Client: The target is the bacterial phosphate regulon transcriptional regulatory protein PhoB: MGKTQAMTKQRPARILIVDDEENVVDLITINLQRDGYQVVSAFTGEEALDLIKTERPDLIILDLMLPGIEGLEVCRQVRSIPQYAGIPILILSAKVTEVDRVLGLEMGANDYITKPFSVRELVSRVRVWLRKNHEPKQEVVSQEQVFSHKDLRINFERYEVTMGGKKILLSPKEMKLLFFFARNPGKVYSRDQLIDQIWGETFVIPRSVDVHISHLRRLIEKDPRKPAYIVTIPGVGYKFDDSES

The starting nanobody is: QVQLVESGGGLVQAGGSLRLSCAASGFTFSRYLMGWYRQAPGKQRELVAAIFSGGPTDYGDSVKGRFTISRGNAKNTVYLQMNSLSVEDTAVYYCARFDISRRGGYVDIGLEYWGQGTQVTVSS

How does it sit?

Consultant: All structures and outcomes here are computed, not measured experimentally. Numbering is sequential along each chain. The binder's CDR3 pairs with target strand backbone through G105 and V107, with Y106 lying across nearby side chains. Binder F98, I100, R102 and I109 line the target helix bearing E22, D26 and I30. CDR2 meets that helix too, and framework D61 forms a salt bridge with target R120.

Client: Call the best design so far the parent. What does P to L at position 56 do?

Consultant: It is predicted to improve binding and is carried forward. Both residues rest against target N23 from CDR2, so the contacts don't explain the gain. Removing proline may let the loop settle differently.

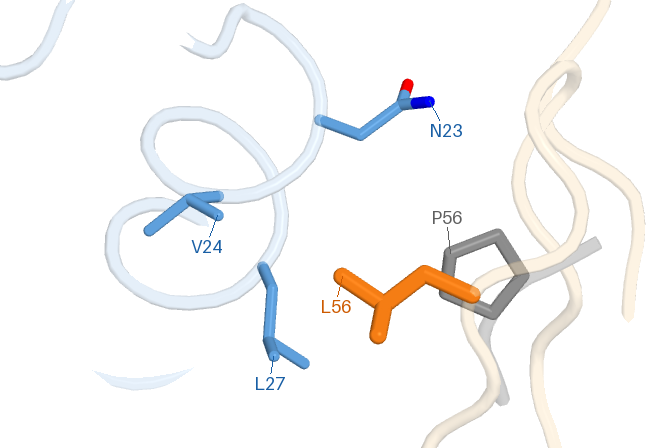
P to L at position 56, with the old side chain gray, the new orange, and target N23, V24 and L27 blue. Here and below, any dashes link polar atoms that lie close in one sampled model; a bond that most other predictions lack is treated as absent in the text.

Client: And S to L at position 53 with V to M at position 107?

Consultant: Predicted affinity decreases sharply, and the parent stays. Binder S53 only grazes target N23, while V107 nestles against target T29 and V39. The variant has no reliable placement, and either larger side chain could be responsible.

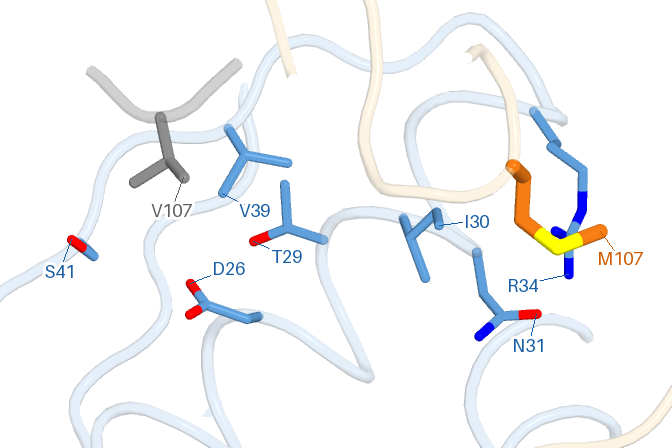
V to M at position 107, overlaid on the parent's pose near target T29 and V39.

Client: What about G to L at position 105 with I to V at position 109?

Consultant: The calculation strongly disfavors the pair. Binder G105 makes a backbone hydrogen bond with target S41, and I109 covers target D26, T29 and I30. The new pose is uncertain; lost glycine flexibility or reduced helix coverage might matter.

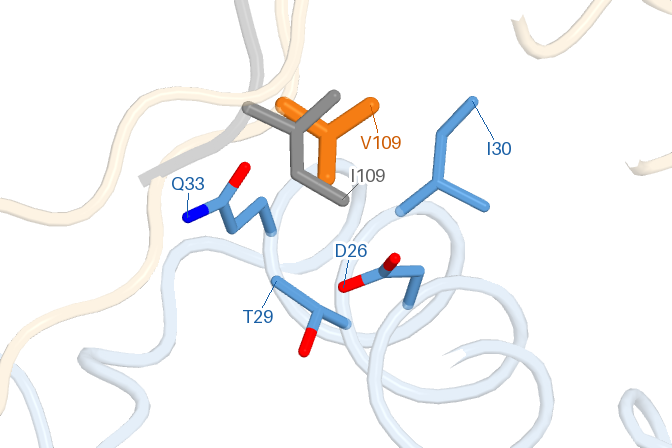
I to V at position 109, beside target D26, T29 and I30.

Client: How about F to N at position 52 with D to R at position 108?

Consultant: This round is predicted to be very damaging. Binder F52 lies against target D26 and L27, whereas D108 just brushes target Q33. No dependable pose emerges, and the lost ring cannot be separated from the reversed charge.

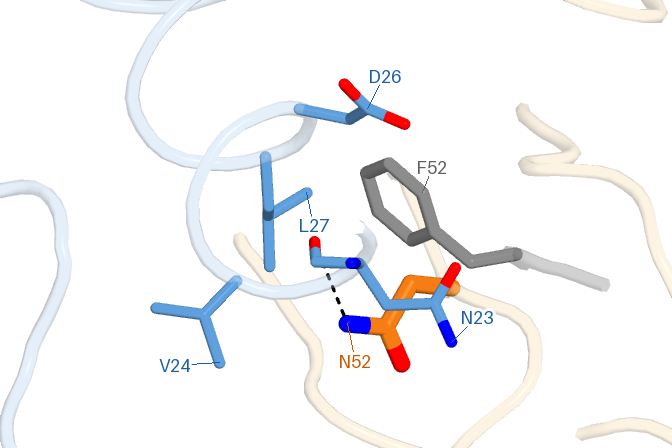
F to N at position 52, near target D26 and L27.

Client: And L to R at position 56 with Y to F at position 106?

Consultant: Together they are predicted to impair binding, so neither is kept. Binder residue 56 shifts from target N23 to L27, and framework L47 gains contact with target R34. Binder F106 retains the ring's packing but loses hydrogen bonds to target R14 and E55. The missing hydroxyl is a plausible cost, though the arginine may contribute.

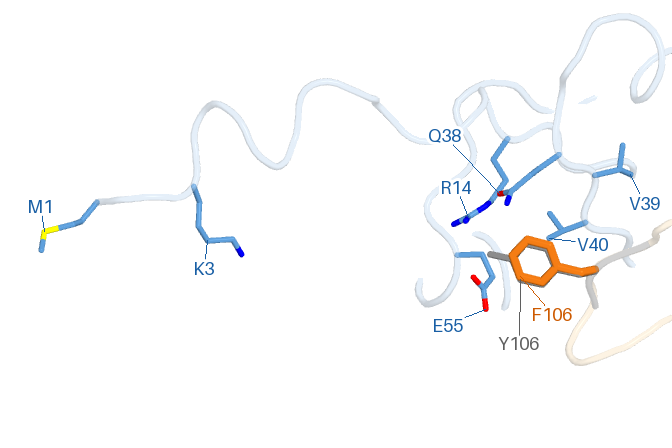
Y to F at position 106, among target R14, Q38, V40 and E55.

Client: What if Y to F at position 106 comes with I to F at position 109?

Consultant: Predicted affinity falls steeply, with no trustworthy pose. Besides the hydroxyl loss, a rigid ring may fit poorly where binder I109 meets target T29 and I30.

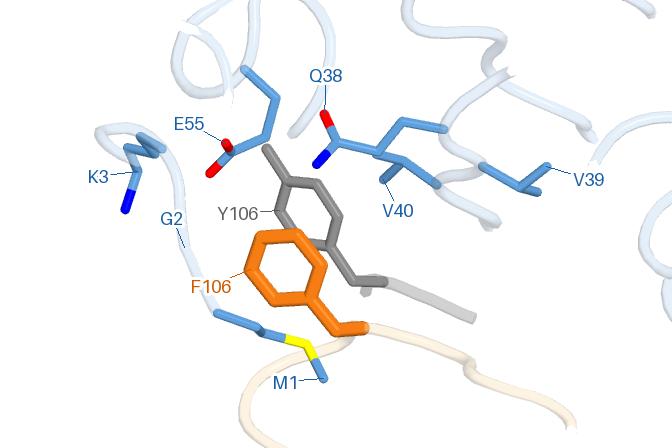
Y to F at position 106, overlaid on the parent's pose near target V40 and E55.

Client: And F to Y at position 52 alone?

Consultant: It is predicted to impair binding severely. The binder cannot be placed with confidence, suggesting that the ring's seat against target D26 and L27 accommodates an added hydroxyl poorly.

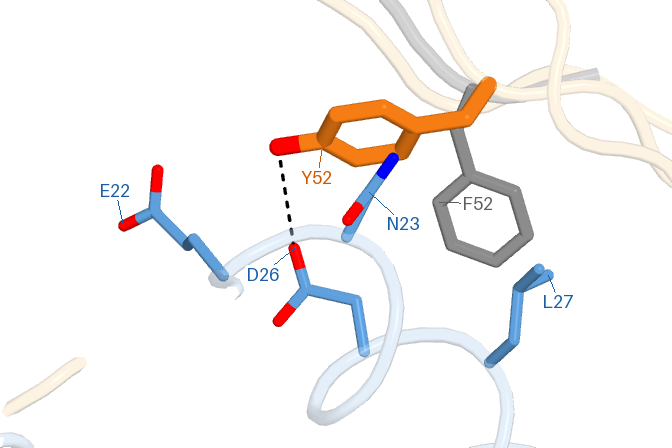
F to Y at position 52, beside target N23, D26 and L27.

Client: What about L to V at position 33 with F to S at position 52?

Consultant: Predicted affinity increases, making this the parent. In CDR1, V33 sits against target I30, which leucine only skimmed. Binder S52 contacts target N23 instead of D26 and L27, while binder I109 trades packing on target D26 for Q33. Smaller side chains may let the helix seat better, but neither substitution earns the credit alone.

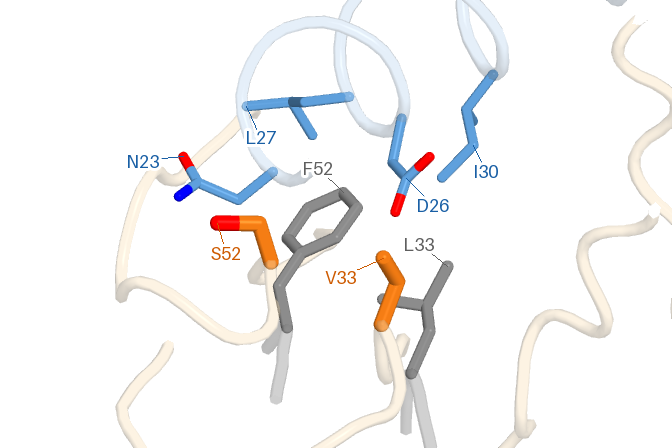
F to S at position 52 and L to V at position 33, with target N23, D26, L27 and I30.

Client: From there, S to Y at position 52?

Consultant: It is heavily disfavored by the calculation. Serine's contact with target N23 gives way to no convincing pose. Tyrosine fares badly in both backgrounds, perhaps because its hydroxyl reaches too far toward the helix.

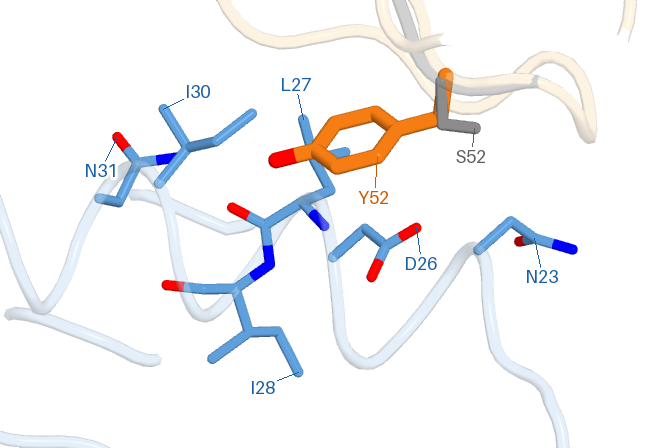
S to Y at position 52, overlaid on the parent's pose near target N23, D26 and L27.

Client: And V to L at position 107?

Consultant: Predicted affinity drops greatly. Binder V107 fits against target T29 and V39, its backbone hydrogen bonding to target V39 and Q33. Leucine leaves the pose unresolved. Valine branches next to the backbone, which favors extended strands and may support this pairing.

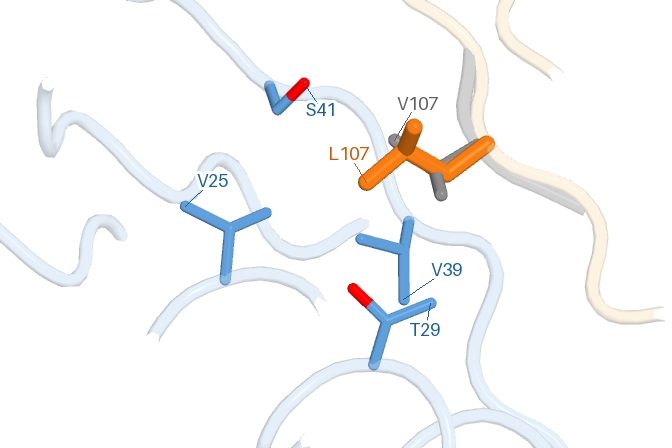
V to L at position 107, near target T29, V39 and S41.

Client: What of I to V at position 100 with D to N at position 108?

Consultant: The pair is predicted to be advantageous and joins the parent. Binder residue 100 still leans on target D26, and residue 108 still hardly reaches target Q33, so the contacts offer no explanation.

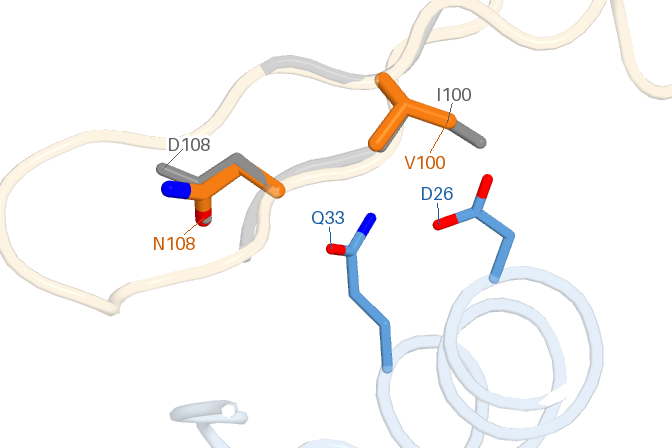
I to V at position 100 and D to N at position 108, with target D26 and Q33.

Client: And F to K at position 98 with V to S at position 107?

Consultant: This is predicted to be highly damaging, and no credible pose remains. Binder F98 covers target I30 in the parent, and V107 meets target T29 and V39. Polar replacements probably suit these largely nonpolar contacts poorly, though either could dominate.

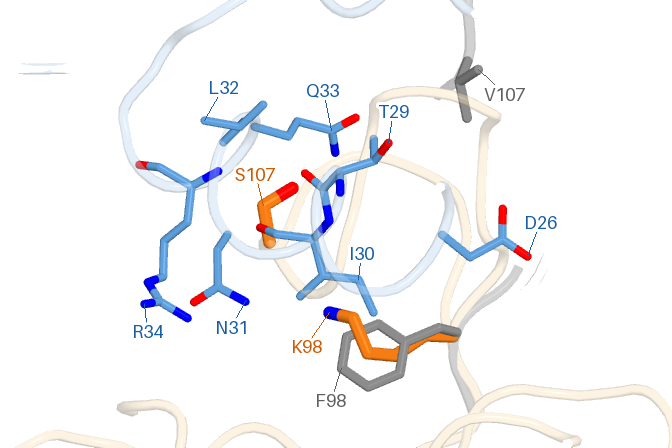
F to K at position 98 and V to S at position 107, overlaid on the parent's pose near target T29 and I30.

Client: How about D to I at position 58 with V to I at position 107?

Consultant: Predicted affinity decreases, so the parent stands. Binder I58 adds contact with target I30 but loses the hydrogen bond to target N31. Binder I107 keeps its backbone pairing while its packing moves from target V39 to S41. CDR2 gains hydrogen bonds to target N23, yet binder V33 and I109 lose packing on target I30 and Q33, respectively. The gains apparently don't repay the losses.

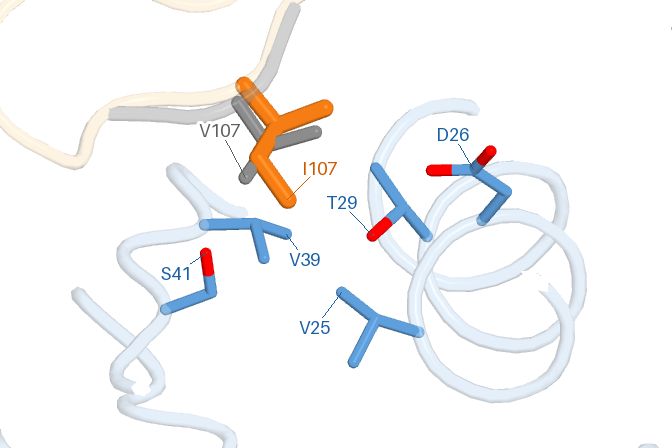
V to I at position 107, beside target T29, V39 and S41.

Client: And R to M at position 102?

Consultant: The calculation disfavors it strongly. Binder R102 forms salt bridges with target E22 and D26, which neutral methionine cannot make. The pose becomes uncertain, suggesting that this charge pairing anchors CDR3.

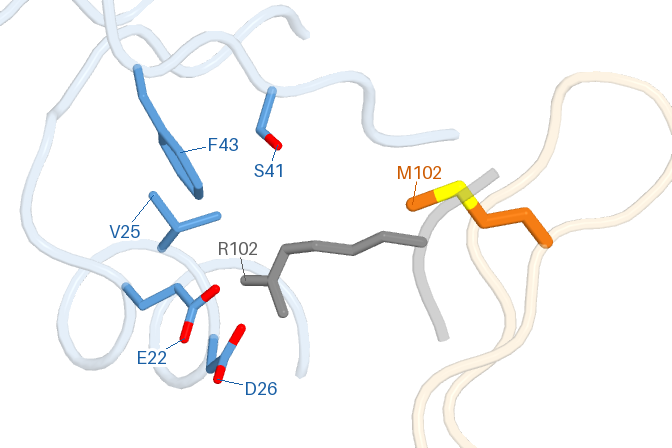
R to M at position 102, overlaid on the parent's pose near target E22 and D26.

Client: What about G to V at position 105 with Y to W at position 106?

Consultant: They are predicted to impair binding greatly. Binder V105 keeps the backbone bond to target S41 and adds packing against target V40 and L51. Binder W106 reaches target Q38 but loses the hydrogen bond to target R14 and its contacts with target E55. Those losses may outweigh the extra packing, though neither substitution is isolated.

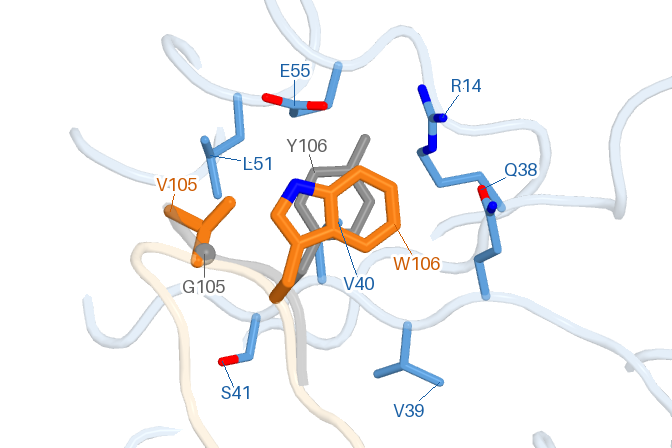
G to V at position 105 and Y to W at position 106, among target R14, V40, S41, L51 and E55.

Client: Which design comes out best?

Consultant: The one carrying V33, S52, L56, V100 and N108. Its predicted binding is far better than the start's, and its interface is confidently modelled: QVQLVESGGGLVQAGGSLRLSCAASGFTFSRYVMGWYRQAPGKQRELVAAISSGGLTDYGDSVKGRFTISRGNAKNTVYLQMNSLSVEDTAVYYCARFDVSRRGGYVNIGLEYWGQGTQVTVSS

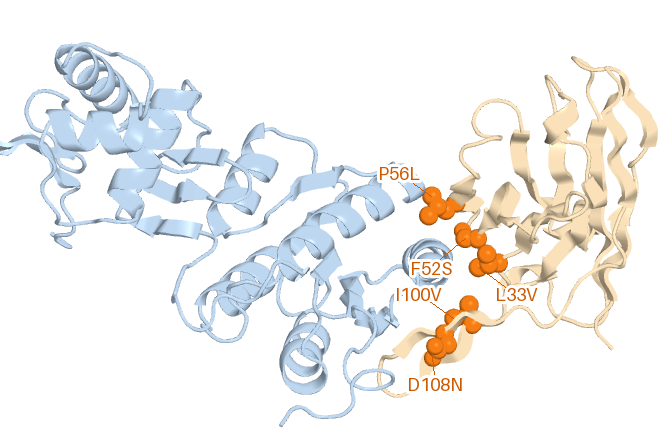
The whole final complex, with the target pale blue, the binder pale orange and side chains differing from the start as orange spheres.

Client: So what does this target want from a binder?

Consultant: The predictions favor a CDR3 that spans strand and helix. Single substitutions give the clearest support for binder R102, positively charged against target E22 and D26, and compact V107 beside target V39. Paired substitutions suggest keeping binder G105 for backbone pairing, Y106 for hydrogen bonds to target R14 and E55, hydrophobic F98 and I109 over target I30, and D58 for its bond to target N31.

Around that core, the calculation prefers binder L56, small V33 with S52, and V100 with N108. It disfavors tyrosine at 52, leucine at 107 and uncharged methionine at 102, along with combinations that add packing at the expense of the hydrogen bonds from positions 58 and 106.